# Reshaping a nanobody against a Rhodococcus TetR/AcrR family transcriptional regulator

Target regulator: MAGAEAISQNSRDHLMNVAEELMAAQGYHRTSIADIRRASGLPVGSIYHHFKSKSGLLAAVIERGSRKFFANLPRAVNISGSTEEAMRAYWSAAAATIAEHISYFQLEADIVWHGAADPELAAVVAKATGYARDQLVDVIEPFAQEAGVVDPRAFAVELALTSVTFVRGAVIESGGDAAYLERKIGALYRMLRADIVAQGAGRGASP

Starting nanobody: DVQLQASGGGSVQAGGSLRLSCVASQNIRGFIEMGWYRQVPGSQRERVALIRFDKTEYAGSVEGRFTISRDNAKNSIYLQMNNLKPEDSAVYYCRAYSFDEYWGQGTQVTVSS

Here is the predicted structure of the unmutated complex.
């Protein structure tokens, strides 16, 4: 049991590693199942067994990549001090580490562009966006509530989605440049903070 | 805002050791970068050592002799300075950076021949 489970998990992880490397280098649509078979040394049946399809393999790669990135960011409850301090710590950690995850973000951006024409890609994009949104809401909402924003969860959801869009654009333009990404994430943080403060003071946009 | 309190300076003979401490008023896990700089009168402040997330960097003149470390539980960073030389005499400042930068008041290190 343990030996067979370890071999199966090893094969699954190997397929994901190979797929991630190829797709990051040449794009999702330019990477065939045959390419993955050839690079992994595993039969096509193994790919189908673990993932059911190329898009299922992509979904697993994207899910793993997003979890790796967000797992290292500080949770709001573990940061002593104000909710603003927790938000600054979260965005600081994101700024400091995003370049180390650049292949994941570049692959994600690639499939966002193509997802409008492909329902299976659109599903992968929607799930990744929702996960990122939920992670960001956990740090934005407490600050918005403390600042006095009306309906702080709905406001935090909107800011989280805006952040996801902003980061995707920054990644595309960065070429993987860590200093560029740090500056753009800093700009994003300042804009988010300013908007939260303004909305909490009752100077937000009218309907 | 963020306050940094540097301590541990003093006078020591060449070849001696000192340990500098910098205590932050806020959680240091939230800073992109923390580190130590030094300045002699009439010169610009120069970088000595820094921690950027999980990576350390040192000025060439101190590499192998100085070690920067971090204690998240105490909101502190440290600079262990070994084999001190007269050229290491300076005011040492700690710095924290996360979109804005913050400086401590400094602590004097004097190394006599």
């Amino acid at each position: 049991m343990a030996g067979a489970e370890a071999i199966s998990q090893n094969s699954r992880d190997h397929l994901m590693n190979v797929a991630e490397e190829l797709m990051a280098a040449q794009g999702y649509h330019r990477t065939s199942i045959a390419d993955i078979r050839r690079a992994s040394g595993l039969p096509v049946g193994s790919i189908y067994h673990h993932f059911k399809s190329k898009s299922g393999l992509l979904a697993a790669v994207i899910e793993r990549g997003s979890r790796k990135f967000f797992a290292n960011l500080p949770r709001a409850v573990n940061i002593s001090g104000s909710t603003e301090e927790a938000m600054r710590a979260y965005w600081s950690a994101a700024a400091a580490t995003i370049a180390e995850h650049i292949s994941y973000f570049q692959l994600e951006a690639d499939i966002v562009w193509h997802g409008a024409a492909d329902p299976e890609l659109a599903a992968v994009v929607a799930k990744a966006t929702g996960y990122a949104r939920d992670q960001l809401v956990d740090v934005i909402e407490p600050f918005a509530q403390e600042a006095g924003v009306v309906d702080p969860r709905a406001f935090a959801v909107e800011l989280a989605l805006t952040s996801v869009t902003f980061v995707r654009g920054a990644v595309i333009e960065s070429g993987g440049d860590a200093a560029y990404l740090e500056r753009k994430i800093g700009a994003l943080y300042r804009m988010l903070r300013a908007d939260i403060v303004a909305q909490g003071a009752g100077r937000g946009a009218s309907p | 805002d963020v306050q940094l309190q540097a301590s541990g300076g003093g006078s020591v003979q060449a070849g001696g050791s000192l340990r500098l401490s910098c205590v932050a008023s806020q959680n240091i896990r939230g800073f992109i970068e923390m580190g130590w700089y030094r300045q002699v009168p009439g010169s610009q402040r120069e970088r000595v050592a820094l921690i950027r997330f999980d990576k350390t960097e040192y000025a060439g003149s101190v590499e192998g002799r100085f070690t920067i470390s971090r204690d998240n539980a105490k909101n502190s960073i440290y600079l262990q300075m070994n084999n001190l030389k007269p050229e290491d005499s300076a005011v040492y400042y700690c710095r924290a950076y996360s979109f804005d930068e913050y400086w401590g008041q400094g602590t004097q290190v004097t190394v006599s021949s």

The site was mostly helical. Nanobody Phe99, in CDR3, lay against a largely nonpolar patch of target Trp91, Ser92, Ala95, Ile185, Gly186 and Tyr189. CDR1 and CDR2 covered an alanine-rich stretch nearby and reached the target's charged Glu85, Arg88 and Glu182.

Every structure and binding effect here was computed rather than measured. Numbering runs sequentially along each chain and follows no antibody scheme.

## Gln26 to Tyr and Ser98 to Thr

In silico, these replacements lowered affinity. Gln26 in CDR1 had hydrogen-bonded to target Arg88, and Ser98 in CDR3 to target Ser92. The mutant could not be placed reliably, so I couldn't tell what became of either bond. The starting design stayed.

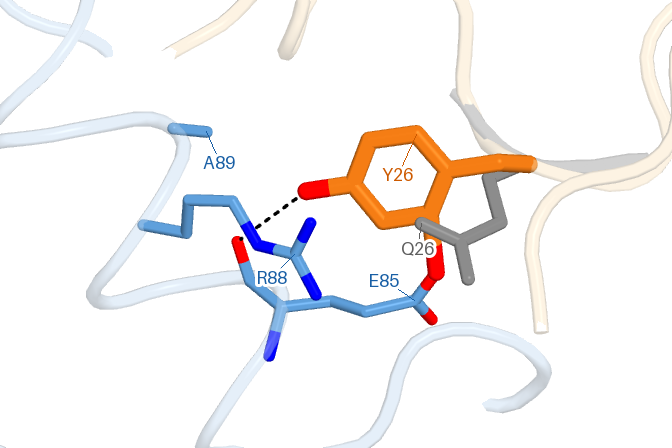
Gln26 to Tyr near target Glu85 and Arg88, with the old side chain gray, the new one orange and target residues blue. Dashes in these pictures mark polar contacts in a single prediction; a bond that most other predictions lack is treated as absent in the text.

## Phe53 to Met and Phe99 to His

My read on this prediction: probably a loss in affinity, so neither replacement was kept. Phe53 in CDR2 had rested on target Ala93, Ala96 and Thr97, while Phe99 covered the nonpolar patch. A more polar histidine might suit that patch poorly, but the mutant's position was too uncertain to tell.

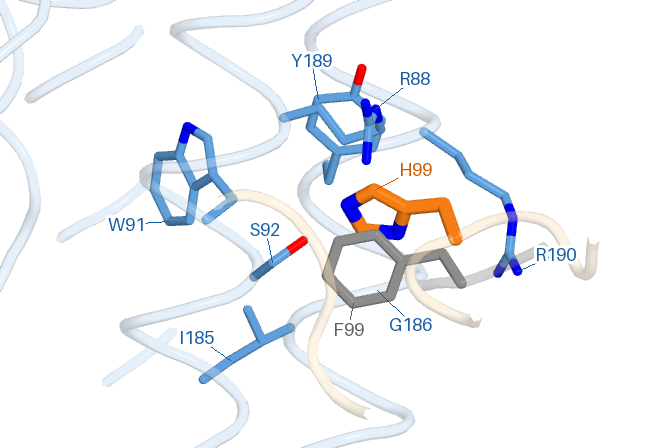
Phe99 to His, laid onto the earlier pose, near target Trp91, Ile185 and Tyr189.

## Gly30 to Tyr and Asp54 to Arg

For this mutant, predicted binding was higher, making it the best design so far. Tyr30 in CDR1 kept glycine's backbone hydrogen bond to target Ser92 and added a ring against target Pro74 and Ala93. In CDR2, Asp54 had made no lasting contact, whereas the longer, positive arginine formed a salt bridge with target Glu100.

Either could have helped. The pose also shifted, and nanobody Gln26 and Phe31 lost their hold on target Arg88.

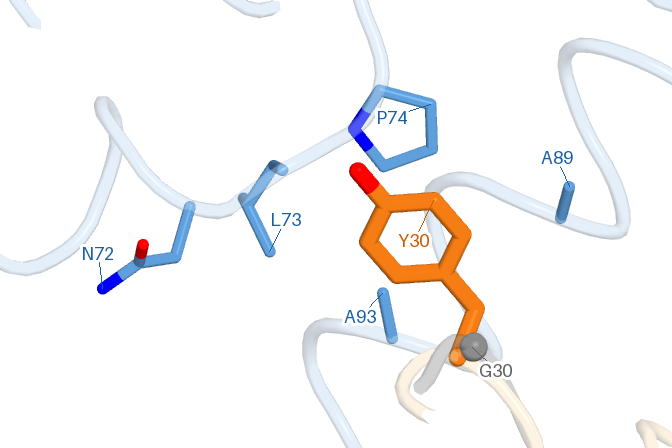
Gly30 to Tyr near target Pro74 and Ala93, with the old binder laid onto the new pose.

## Gln26 to Trp and Ser98 to Ala

With these replacements, the target was expected to be held far more tightly, and both were carried forward. Gln26 had by then only grazed target Arg88; tryptophan spread its broad ring over target Glu85 and Ala89. Ala98 gave up serine's hydrogen bonds to target Arg88 and Ser92, while nanobody Tyr30 gained a backbone bond to target Ala93. I inferred that those serine bonds were dispensable, though I couldn't divide the credit between the replacements.

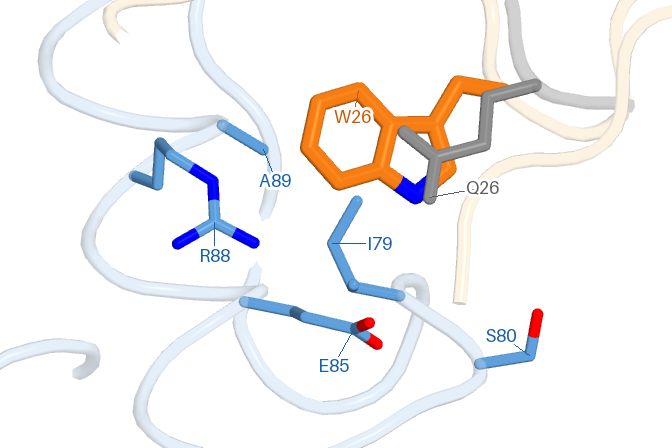
Gln26 to Trp beside target Glu85, Arg88 and Ala89.

## Tyr97 to Trp and Ala98 to Phe

Relative to the best design so far, this pair greatly weakened the modelled association and was dropped. Both CDR3 residues had only skimmed the target, near its Ser92. Two larger side chains may have crowded the loop, but there was no trustworthy pose to confirm it.

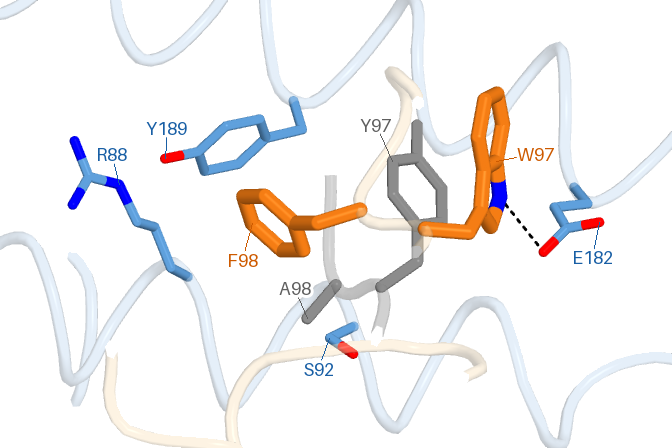
Tyr97 to Trp and Ala98 to Phe near target Arg88, Ser92 and Glu182.

## Phe31 to Ile and Phe99 to Pro

I'd call this mutant a heavy loser for predicted binding, and it went no further. Position 31 in CDR1 brushed target Ser92 and Ala96 before and after. Pro99 still met target Gly186 and Tyr189 but no longer reached Trp91, Ala95 or Ile185. Proline's short ring and constrained backbone plausibly left the patch underfilled.

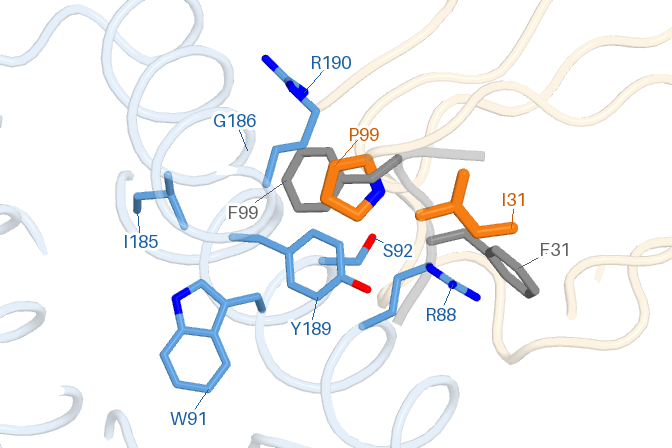
Phe31 to Ile and Phe99 to Pro, with target Trp91, Ile185 and Tyr189.

## Phe31 to Leu and Tyr97 to Gly

In silico, this pair cut affinity sharply and was discarded. Neither original ring had made much contact with the target, and the mutant found no convincing pose. I suspected that one or both rings supported the nanobody's own loops, which glycine could also loosen.

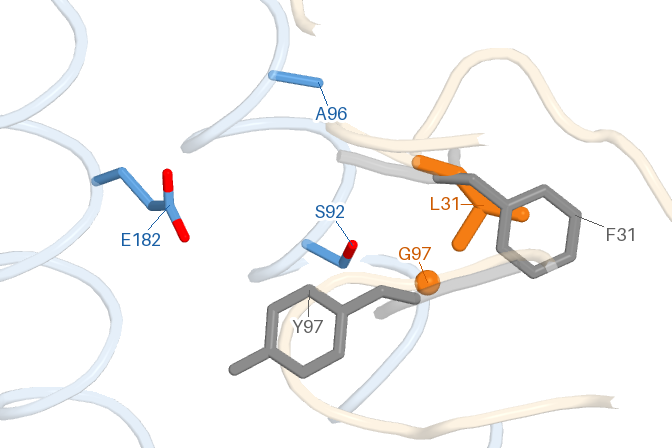
Phe31 to Leu and Tyr97 to Gly, laid onto the earlier pose, near target Ser92, Ala96 and Glu182.

## Tyr30 to Met and Asp100 to Ser

My read on the computed result: probably a large loss in affinity, leaving the best design so far unchanged. Met30 still touched target Pro74 and Ala93 but lost Ile79 and the backbone bond to Ala93. A flexible chain may have braced this spot less well than a flat ring. Position 100 in CDR3 barely reached target Arg88 either way, although serine removed a potentially helpful negative charge.

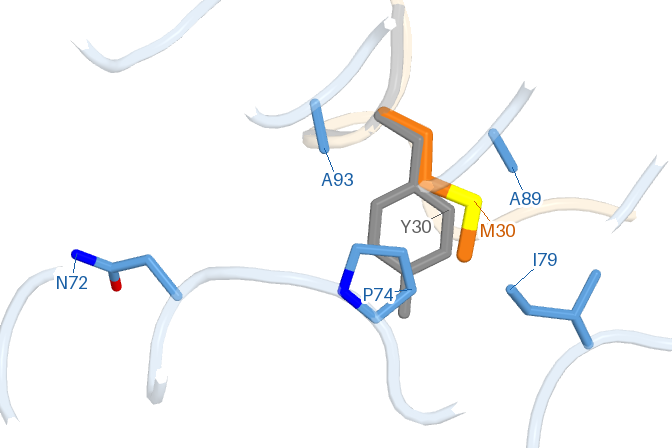
Tyr30 to Met beside target Pro74, Ile79 and Ala93.

## Ile32 to Thr and Phe53 to Asn

For this mutant, predicted binding was lower, and it was set aside. Thr32 in CDR1 kept isoleucine's contacts with target Ser92, Ala95, Ala96 and Glu182. Asn53 hydrogen-bonded to target Glu182 but lost phenylalanine's packing against that residue and Ala179. Both replacements shed nonpolar surface, which the new bond apparently did not repay.

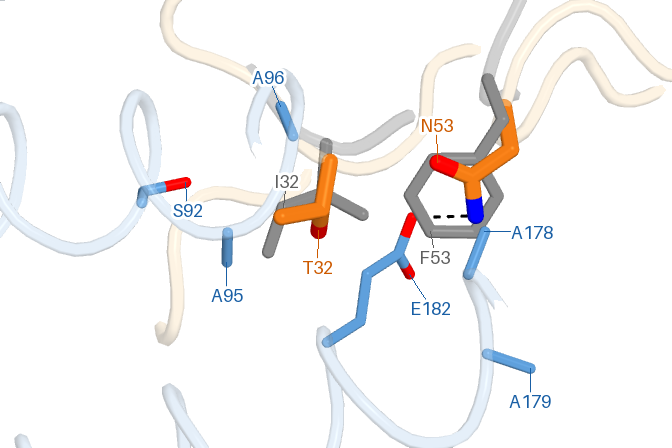
Ile32 to Thr and Phe53 to Asn near target Ala95, Ala178 and Glu182.

## Met34 to Ile and Phe53 to Tyr

With this pair, the target was expected to be held more tightly, and the mutant became the best design so far. Tyr53 lost contact with target Ala179 but kept a ring against Ala178 and Glu182 and added a hydrogen bond to the latter. Unlike asparagine, it offered that bond along with aromatic packing. Position 34 in CDR1 made no steady target contact in either form, though an indirect contribution remained possible.

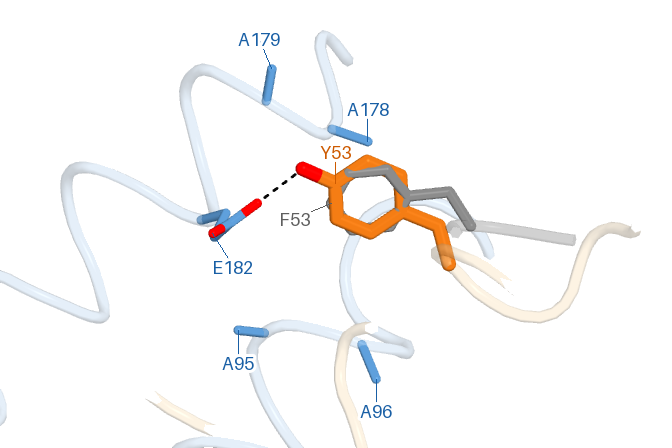
Phe53 to Tyr beside target Ala178, Ala179 and Glu182.

## Phe99 to Tyr and Tyr102 to Phe

Relative to the best design so far, these replacements left the modelled association about the same and were not adopted. Tyr99 preserved the ring's contacts and added hydrogen bonds to the target backbone at Glu182 and Gly186. Elsewhere in CDR3, Phe102 lost tyrosine's hydrogen bond to target Arg88, and nanobody Asp100 lost its salt bridge to that arginine. Gains and losses may have cancelled.

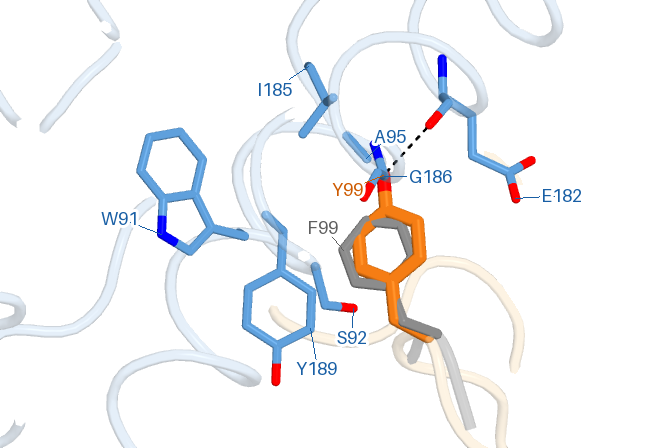
Phe99 to Tyr among target Trp91, Glu182, Gly186 and Tyr189.

## Tyr97 to Glu and Tyr102 to Val

I'd call this pair a loser for predicted binding, and it was rejected. Glu97 put a negative charge near target Glu182, where repulsion seemed likely. Val102, short and without a hydroxyl, lost the bond to target Arg88, and nanobody Asp100 again lost its salt bridge.

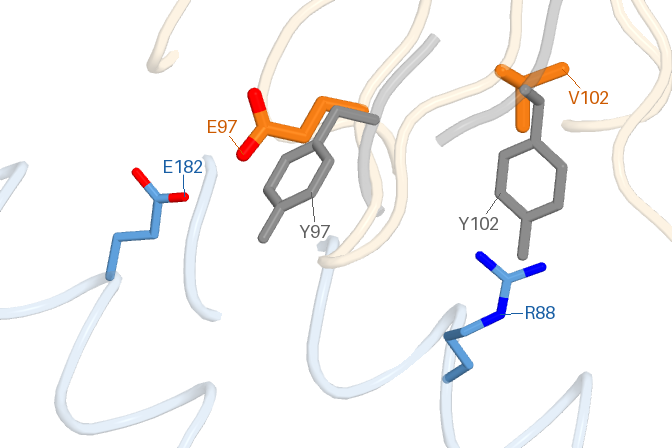
Tyr97 to Glu and Tyr102 to Val near target Arg88 and Glu182.

## Phe31 to Tyr and Phe99 to Met

In silico, affinity fell steeply, so neither replacement stayed. Met99 reached every target residue that phenylalanine had, and Tyr31 remained peripheral. Two hydrogen bonds disappeared, from nanobody Ile32 to target Ser92 and from nanobody Arg54 to target Asn72, but the contacts did not clearly explain so large a drop.

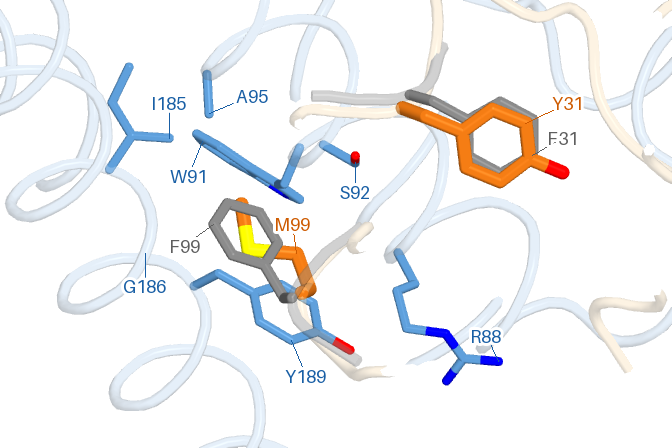
Phe31 to Tyr and Phe99 to Met, with target Trp91, Ser92 and Tyr189.

## Phe31 to Met and Tyr97 to Trp

My read on this prediction: probably a major loss in affinity, and the best design so far stood. Both positions hardly met the target before or after. However, nanobody Tyr30 lost its contact with target Ile79 and its backbone bond to target Ala93, suggesting an indirect disturbance of CDR1.

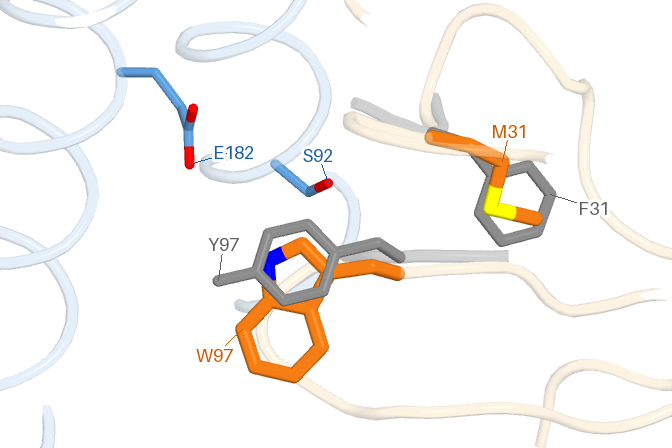
Phe31 to Met and Tyr97 to Trp near target Ser92 and Glu182.

## Tyr30 to Ile and Tyr97 to Arg

For this mutant, computed binding was far lower, and it was not kept. Ile30 settled against target Ala89, abandoning tyrosine's contacts with target Pro74, Ile79 and Ala93. Arg97 gained a salt bridge to target Glu182, but that charge pairing apparently could not make up for removing the two rings.

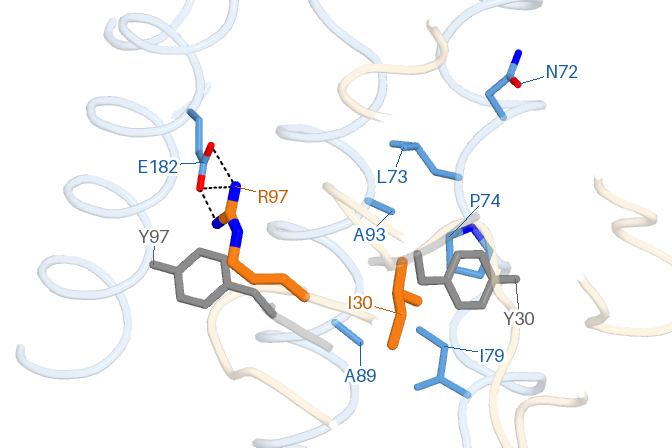
Tyr30 to Ile and Tyr97 to Arg, with target Pro74, Ala89 and Glu182.

## The final design and what the predictions favored

The best design overall: DVQLQASGGGSVQAGGSLRLSCVASWNIRYFIEIGWYRQVPGSQRERVALIRYRKTEYAGSVEGRFTISRDNAKNSIYLQMNNLKPEDSAVYYCRAYAFDEYWGQGTQVTVSS

It carried Gln26 to Trp, Gly30 to Tyr, Met34 to Ile, Phe53 to Tyr, Asp54 to Arg and Ser98 to Ala. Its interface was confidently modelled, and its predicted binding was far better than at the start.

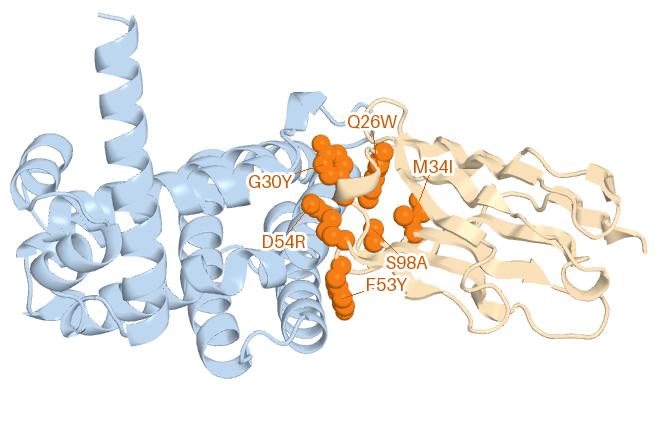
The final complex, with the target pale blue, the binder pale orange and side chains that differ from the start as orange spheres.

Because replacements came in pairs, preferences at single positions remained inferences. The predictions favored aromatic rings on the nanobody: Trp26 over target Glu85 and Ala89, Tyr30 against target Pro74 and Ile79, Tyr53 at target Ala178 and Glu182, and Phe99, or perhaps tyrosine, on the nonpolar patch. Around these they favored a nonpolar Ile32, a small Ala98, a positive Arg54 facing target Glu100, and Asp100 and Tyr102 as polar partners for target Arg88.

They argued against nonaromatic side chains at nanobody positions 30, 53 and 99, bulk at 98, and negative charge near target Glu182. They also favored leaving nanobody Phe31 and Tyr97 alone: although these scarcely touched the target, every mutant that replaced either fared worse.